The target is a bacterial DNA-binding transcriptional regulator of the PadR family, and the chain used here may be just one domain of it.

Target sequence: MNYMRTLKYAILGLLNREPLTGYDIAREFKKDLGEFWTATHSQIYPELKKLLAEGLIVFEVQISGEVLEKKLYSITGQGQKEFLTWLKKDEPMEPTPKDIFRLRMYFSNYMDSATRLQLLEHQLQQHKDRLSHLQTNMLRYDSVPPLESDTFGDYLVLDGAIIREKATIQWLENFIAYCRK

Starting binder, a 63-residue miniprotein built around two helices: MTKEELIERLEALLAAAFKNYRAEERLADENKGSPRAAYYKKLEFLAYRAYREVRRALWEARR

Co-folded model of the target and the binder:
């Protein structure tokens, strides 16, 4: 089982930074971490239950008004040990993910020119919208965070995503230009 | 300021910061797709950061 319970390590990594409520953890997967690692509310809470049962996390109940989440989760020493062991693994790069759009474009010579251009232009606009979204997220950073800060990794992953979207946009624009000649 | 006084003030501040973050979240949701969408998204992020910092401070104060 090479990728057993990677949601476990995402949650442990978040809790290694600071204690979080279940709400905060879910928000990370809805917003920032979710840009690169998706998890739903229905996946997160069962994993929290497993981590509790394994002694990798604990919680304390905080009763402070009706607005705040009651359970504040913290990583344990054993949880940190498991997280850091996992974090240091040097594994081969993943195979290229499958991409249905790329497959369609690989065979796009069987499409009429109008259909092919329409598909390319629609994908291009979606990638431009994605880039704009990521660049808006980049506004949270005034400069590159220090290497030792908790936010350096967040910045690094976001920067990489922006570079990849720019490259994809360039590829699509080149492809559209070829099709219009 | 005593430890107990600091904790009490941070608890009040935490409740207020969370409430403010939720208000900013609603505004950002209401303004999706508008010309000011990026502005409200940044305000929501800053409000969430402020809430998280207060909770971190409270957690440290209780240790």
């Amino acid at each position: 089982m090479n990728y057993m319970r990677t949601l476990k390590y995402a949650i442990l990594g978040l809790l290694n930074r600071e204690p979080l409520t279940g709400y905060d953890i879910a928000r990370e997967f809805k917003k920032d971490l979710g840009e690169f690692w998706t998890a739903t509310h229905s996946q997160i809470y069962p994993e929290l239950k497993k981590l509790l049962a394994e002694g990798l996390i604990v919680f304390e109940v905080q009763i402070s008004g009706e607005v705040l989440e009651k359970k504040l989760y913290s990583i344990t020493g054993q949880g940190q040990k498991e997280f850091l062991t996992w974090l240091k693994k040097d594994e081969p790069m993943e195979p290229t993910p499958k991409d249905i759009f790329r497959l369609r474009m690989y065979f796009s010579n069987y499409m009429d020119s109008a259909t092919r251009l329409q598909l390319l232009e629609h994908q291009l606009q979606q990638h431009k919208d994605r880039l704009s979204h990521l660049q808006t997220n980049m506004l949270r950073y005034d400069s590159v965070p220090p290497l030792e800060s908790d936010t350096f990794g967040d910045y690094l992953v976001l920067d990489g995503a922006i570079i990849r979207e720019k490259a994809t946009i360039q590829w699509l624009e080149n492809f559209i230009a070829y099709c219009r000649k | 300021m005593t430890k107990e006084e600091l904790i009490e003030r941070l608890e009040a501040l935490l409740a207020a910061a969370f409430k403010n973050y939720r208000a900013e979240e609603r505004l950002a949701d209401e303004n999706k797709g508008s010309p000011r969408a990026a502005y409200y998204k940044k305000l929501e992020f800053l409000a969430y950061r402020a809430y998280r910092e207060v909770r971190r401070a409270l957690w440290e104060a209780r240790r």

The site combines a helical face of the target, bearing Y23, D24, R27, E28, K30 and K31, with the loop from E18 to T21 and a region of strands and loop that includes E60, Q62, I63, L68 and L72. R140 lies on another target helix.

Every structure and binding outcome here is computed, and none is measured. Each mutant is made from the current lead and compared with it. We begin with the starting binder, which has no reliable predicted placement on the target.

## Mutant 1: positions 41, 45 and 52

With K to N at position 41, F to W at 45 and R to K at 52, the predicted complex stays about as it was. These second-helix replacements remove a charge, enlarge a ring and exchange one cation for another. Neither binder docks convincingly, so there are no contacts to compare, and the starting design remains the lead.

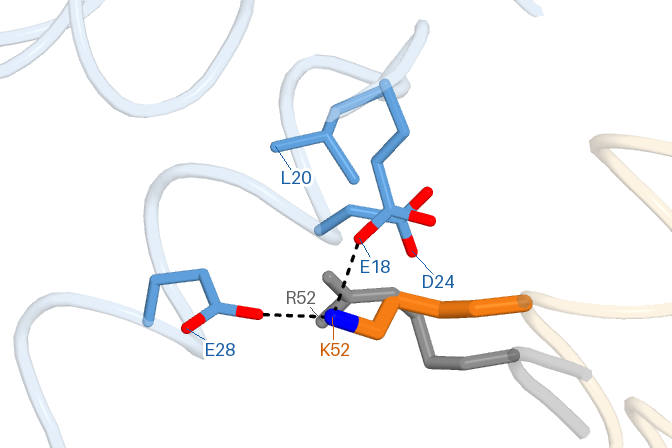
R to K at position 52 with target E18, L20, D24 and E28; in close-ups the old side chain is gray, the new one orange and target residues blue. In every panel, a dashed line is a polar contact in that particular model; a bond that most other predictions lack is treated as absent in the text.

## Mutant 2: positions 18, 45 and 56

The binder bearing F to I at position 18, F to D at 45 and R to H at 56 is predicted to engage the target about as well as the current lead. It gives up aromatic rings on both helices and still has no settled placement. A tie between undocked binders says little about these positions, and nothing is kept.

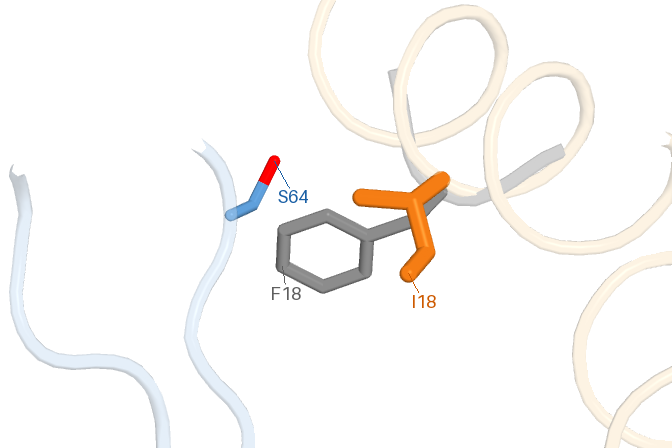
F to I at position 18 with target S64, the old binder laid onto the new pose.

## Mutant 3: positions 15 and 48

For the mutant with A to I at position 15 and Y to W at 48, we'd expect much stronger binding than the current lead's. A definite pose appears. On the binder's first helix, I15 packs against target I63, and on the second, W48 lies against target D24 and R27.

Isoleucine offers more hydrophobic surface than alanine, and tryptophan's broad ring suits the flat side of an arginine. Together they plausibly anchor both helices, though we cannot divide the credit. Both are carried forward.

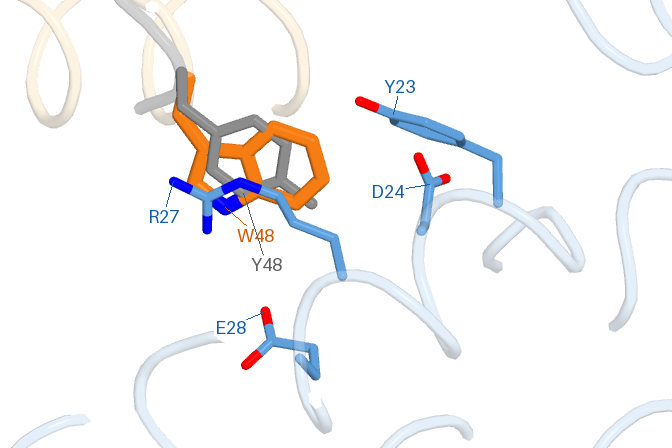
Y to W at position 48 with target Y23, D24, R27 and E28.

## Mutant 4: position 45

The model suggests that F to W at position 45 leaves affinity higher than before. Both rings pack against target R140 from the binder's second helix, so the larger indole may simply cover the arginine better. This replacement also appears in mutant 1, where there is perhaps no established interface for it to improve. W45 joins the lead.

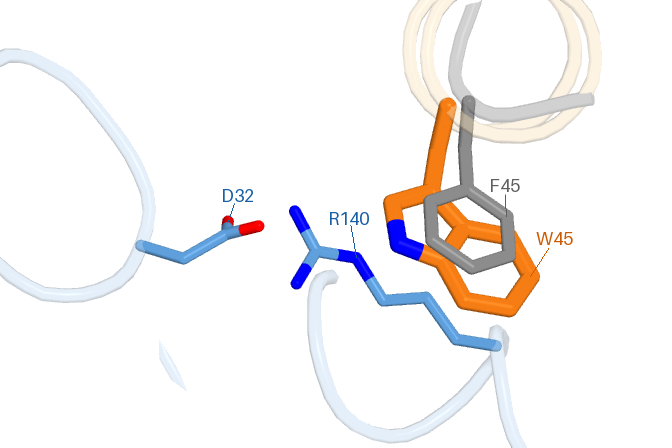
F to W at position 45 with target D32 and R140.

## Mutant 5: positions 44, 48 and 52

As for E to F at position 44, W to F at 48 and R to T at 52, this binder is predicted to bind far more loosely, and its pose becomes uncertain. In the lead, E44 forms salt bridges with target R27 and K31, while R52 pairs with target E18 and E28. The mutant removes these complementary charges and shrinks the ring between them. Any of these changes could matter, and none is kept.

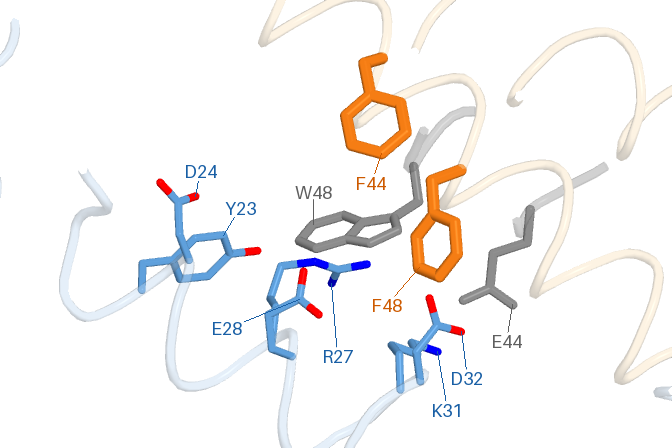
W to F at position 48 and E to F at 44 with target Y23, D24, R27, E28, K31 and D32.

## Mutant 6: positions 18, 42 and 56

Owing to F to M at position 18, K to P at 42 and R to N at 56, the modelled complex weakens sharply and loses its defined placement. The lead's F18 packs against target Y23, V67 and L68, while its K42 and R56 hydrogen-bond to the backbone of target L139 and R17, respectively. Methionine lacks the flat ring, asparagine has less reach, and proline tends to disrupt a helix. The lead is unchanged.

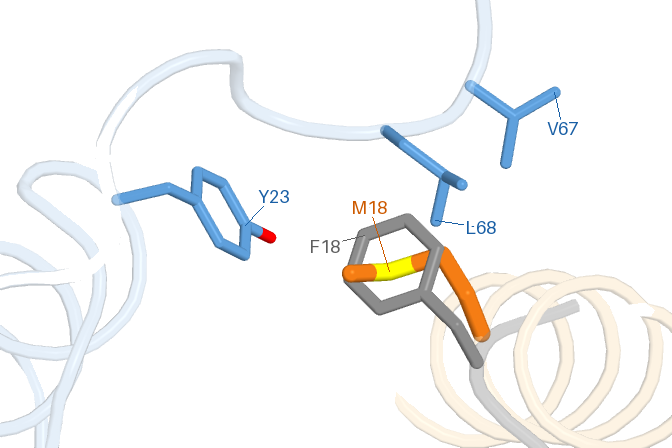
F to M at position 18 with target Y23, V67 and L68.

## Mutant 7: positions 18 and 48

The binder bearing F to M at position 18 and W to Y at 48 is predicted to engage the target far less tightly than the current lead. No dependable pose remains. Methionine again replaces the ring beside target Y23, and the smaller starting residue returns opposite target D24 and R27. Binder I15 and W45 evidently cannot hold the pose against both changes, so we keep F18 and W48.

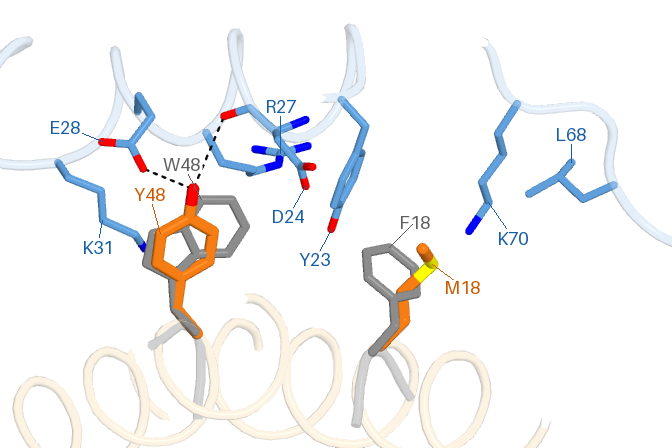
W to Y at position 48 and F to M at 18 with target Y23, D24, R27, L68 and nearby residues.

## Mutant 8: positions 11, 58 and 63

For the mutant with E to D at position 11, L to Y at 58 and R to L at 63, we'd expect much weaker binding, with no clear docking. In the lead, E11 packs against target I63, L58 only grazes it, and the terminal R63 forms a salt bridge with target E60. Aspartate may be too short, tyrosine may crowd the area, and leucine cannot pair with an acid. All are discarded.

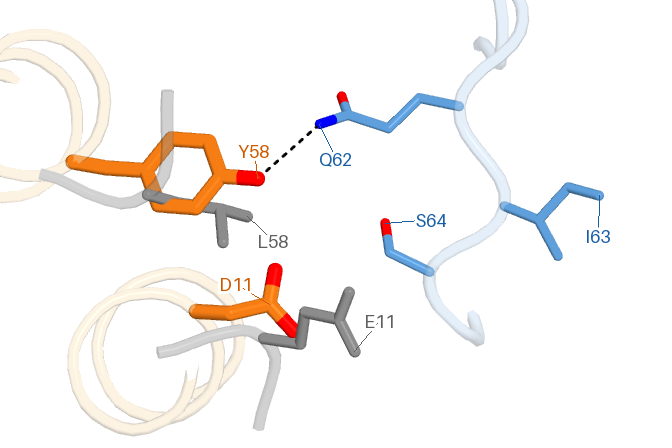
E to D at position 11 and L to Y at 58 with target Q62, I63 and S64.

## Mutant 9: positions 11, 18 and 56

The model suggests that E to G at position 11, F to L at 18 and R to S at 56 leave affinity far lower than before. The placement is again unreliable. Glycine has no side chain to lay on target I63, leucine offers target Y23 no aromatic partner, and serine probably cannot reach the backbone of target R17. The causes cannot be separated, and the lead stands.

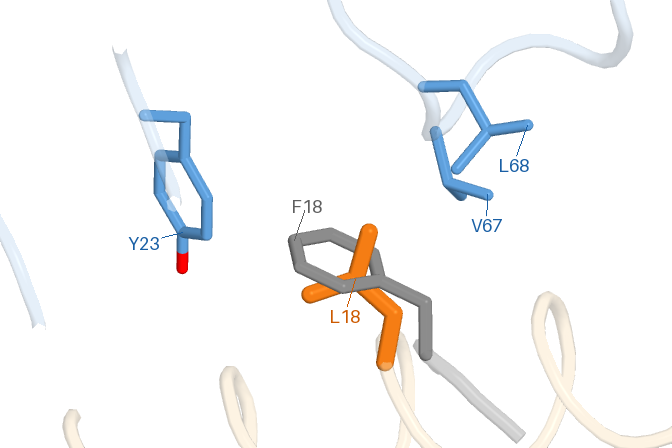
F to L at position 18 with target Y23, V67 and L68.

## Mutant 10: position 55

With R to Y at position 55, the binder is predicted to bind far more loosely, and this replacement alone unsettles the pose. From the second helix, the lead's R55 hydrogen-bonds to the backbone of target P19, packs against target L20 and L72, and forms a salt bridge with target D24. A stiff, bulky ring may fit poorly where a flexible polar chain threads between these partners. It is not kept.

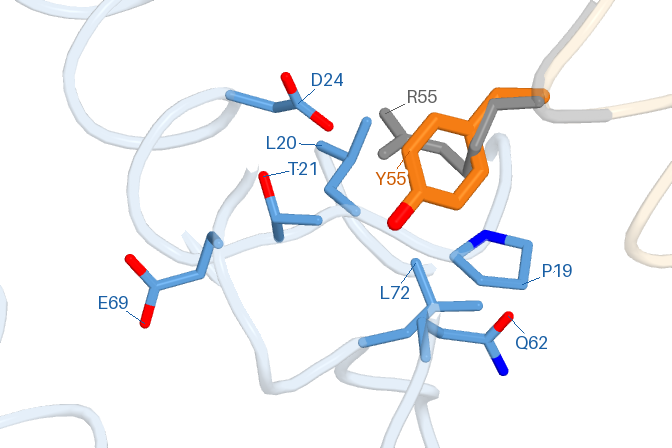
R to Y at position 55 with target P19, L20, D24, L72 and nearby residues.

## Mutant 11: positions 11, 18 and 25

Owing to E to L at position 11, F to E at 18 and E to W at 25, the predicted complex weakens greatly and has no trustworthy pose. Putting a charge against the hydrophobic patch of target Y23, V67 and L68 is a likely cost. However, the mutant also changes the packing on target I63 and adds bulk where the lead's E25 only brushes target Y23 and K31. We keep the lead.

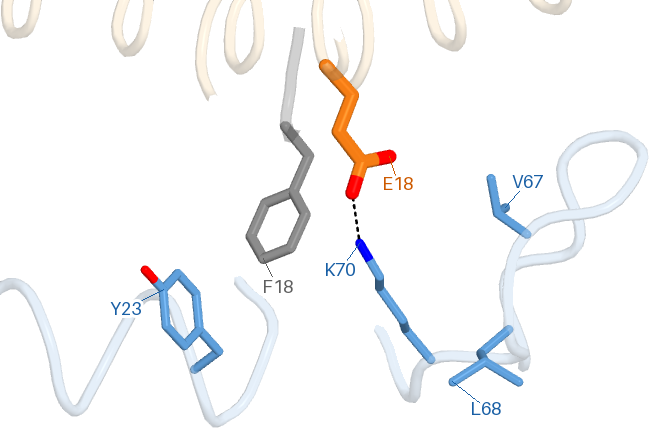
F to E at position 18 with target Y23, V67, L68 and K70.

## Mutant 12: positions 25, 44 and 55

The binder bearing E to R at position 25, E to R at 44 and R to Q at 55 is predicted to engage the target far less tightly than the current lead. Its placement is unresolved. Both charge reversals put arginine near the target's basic R27 and K31 patch, probably turning attraction into repulsion. Glutamine also gives up the salt bridge to target D24. None is carried forward.

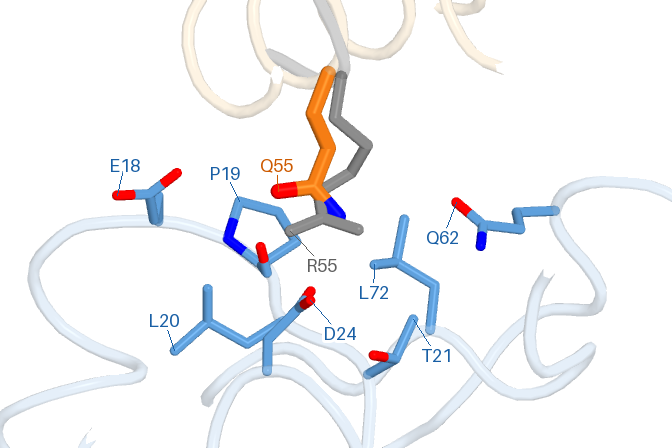
R to Q at position 55 with target P19, D24, Q62, L72 and nearby residues, the mutant laid onto the earlier design's pose.

## Mutant 13: positions 42, 45 and 56

For the mutant with K to E at position 42, W to H at 45 and R to Y at 56, we'd expect much weaker binding, again without a firm pose. Histidine offers target R140 a smaller ring. Glutamate cannot donate the lead's hydrogen bond to the backbone of target L139, and tyrosine may be poorly placed to reach that of target R17. The lead stays.

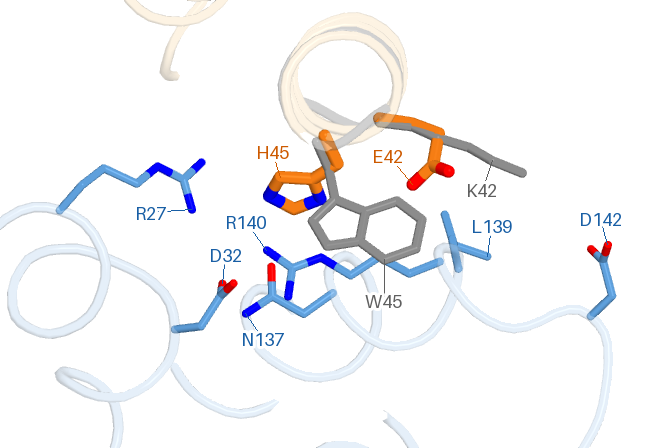
W to H at position 45 and K to E at 42 with target N137, L139, R140 and nearby residues, the mutant laid onto the earlier design's pose.

## Mutant 14: positions 44 and 55

The model suggests that E to M at position 44 and R to Q at 55 leave affinity far lower than before. The binder no longer docks reliably. Both replacements are neutral, removing the salt bridges to target R27 and K31 on one side and target D24 on the other. Lost attraction may therefore be enough, without the charge reversals of mutant 12. This pair is dropped.

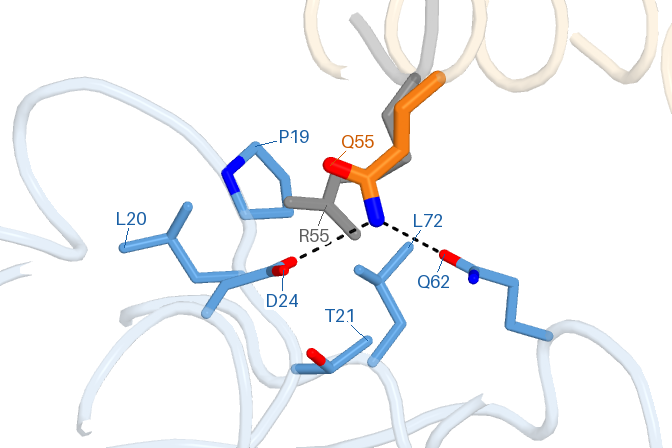
R to Q at position 55 with target P19, L20, T21, D24, Q62 and L72.

## Mutant 15: position 11

With E to R at position 11, the binder is predicted to bind more loosely, though it stays docked. Where E11 packs against target I63, arginine makes only glancing contact, and binder L14 loses its packing there too. Binder R62 gains a salt bridge with target E60 but loses its backbone hydrogen bond and packing with target Q62. The new charge pair apparently does not repay the looser fit, so E11 stays.

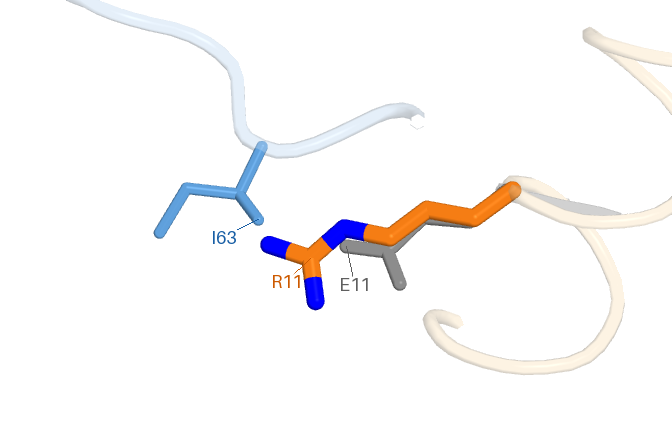
E to R at position 11 with target I63.

## Mutant 16: positions 25, 55 and 63

Owing to E to D at position 25, R to Q at 55 and R to H at 63, the modelled complex strengthens. Binder D25 forms a salt bridge with target K31, which E25 hardly reaches. Q55 hydrogen-bonds to target Q62 and keeps the packing on target L72, while H63 meets target E60 through a hydrogen bond instead of a salt bridge. Binder Y21 loses a hydrogen bond to target R27.

Notably, binder R52 takes over the old links from R55 to target D24 and the P19 backbone. Q55 is thus acceptable in this company, which suggests that the loss of E44 matters in mutants 12 and 14. All three replacements enter the lead.

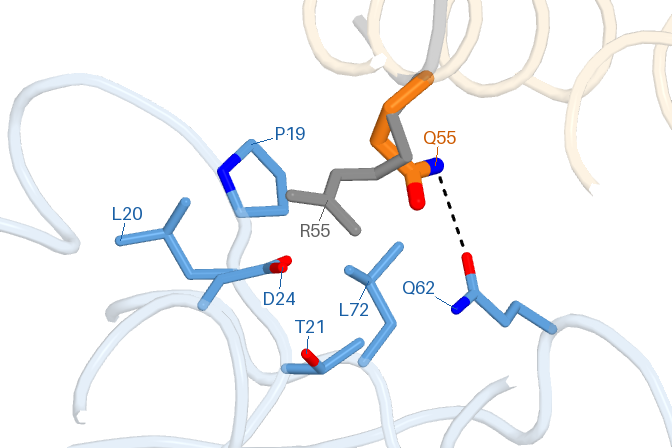
R to Q at position 55 with target P19, L20, T21, D24, Q62 and L72.

## Mutant 17: positions 21, 41 and 43

The binder bearing Y to L at position 21, K to N at 41 and L to R at 43 is predicted to engage the target more tightly than the current lead. L21 packs against target Y23, as the tyrosine does. N41 gives up hydrogen bonds to target H133 and N137, and position 43 has no consistent target contact before or after.

These local changes do not explain the gain, but a small resettling might. Binder D25 adds a salt bridge with target K30, and binder L14 and R52 now pack against target Q62 and E18, respectively, although Q55 leaves target L72. The whole set is carried forward.

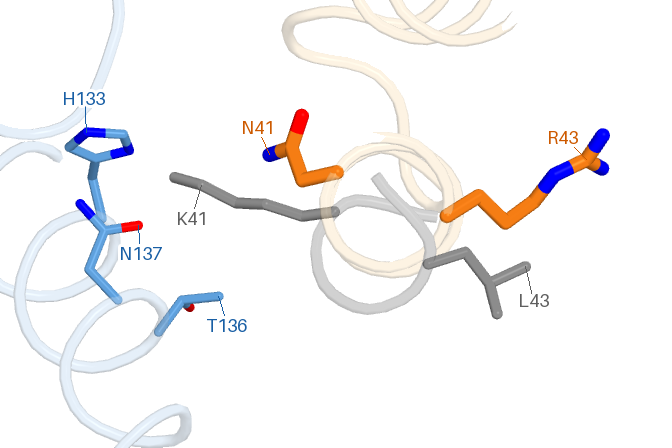
K to N at position 41 and L to R at 43 with target H133, T136 and N137.

## Mutant 18: positions 18, 44 and 56

For the mutant with F to R at position 18, E to D at 44 and R to K at 56, we'd expect much weaker binding than the current lead's. R18 abandons the packing on target Y23 and L68. It hydrogen-bonds to target Q62 but presses against the like-charged target K70, which binder R22 also approaches.

D44 pairs with target K31 as well as R27, whereas K56 loses the salt bridge that R56 makes to target E18. Binder L14 leaves target L68, and D25 trades target K30 and K31 for Y23 and R27. Lost packing and charge repulsion plausibly outweigh the new polar contacts, and the mutant is set aside.

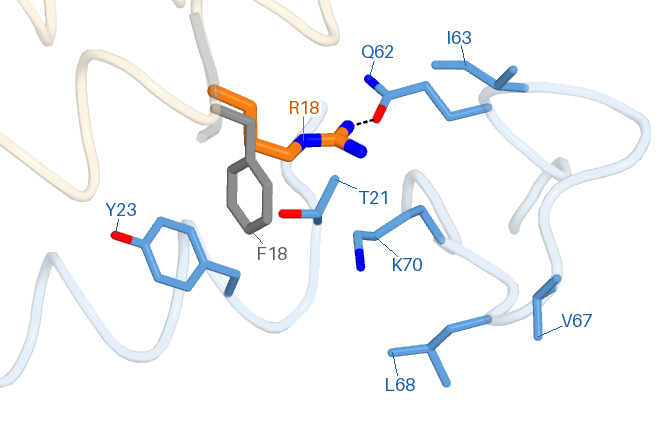
F to R at position 18 with target Y23, Q62, L68, K70 and nearby residues.

## The final design

The best design overall is mutant 17, which accumulates the replacements of mutants 3, 4, 16 and 17. It has a well-defined modelled interface and is predicted to bind far better than the starting binder.

Final sequence: MTKEELIERLEALLIAAFKNLRAEDRLADENKGSPRAAYYNKREWLAWRAYREVQRALWEARH

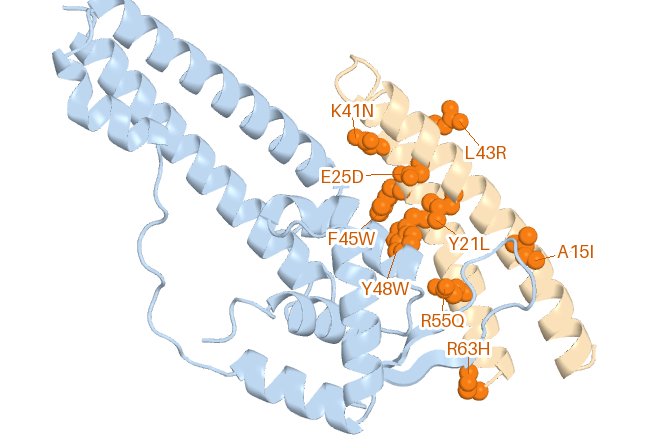
The whole final complex, with the target pale blue, the binder pale orange and side chains that differ from the start as orange spheres.

## What this target wants

On the binder's first helix, the predictions favor close packing: E11, L14 and I15 around target I63, and F18 against target Y23 and L68, with L21 also on Y23. Once a pose exists, every mutant that replaces F18 fares much worse, although each carries other replacements too. On the second helix, they favor broad aromatic rings, with W48 over target D24 and R27, W45 against target R140, and W59 against target P19, E60 and L72.

Around this packing, the predictions favor matched charges. Acids at binder positions 25, 29 and 44 face target K30, K31 and R27, and arginines at 52 and 56 face target E18. Polar Y51 and Q55 hydrogen-bond to target D24 in the final model, while binder R62 and H63 reach target Q62 and E60.

The clearest replacements to avoid, each tested alone, are tyrosine at binder position 55 and arginine at 11. With less certainty, the predictions also disfavor a charge at 18, smaller rings at 45 and 48, removing the acid at 44, and positive charge facing the target's basic patch.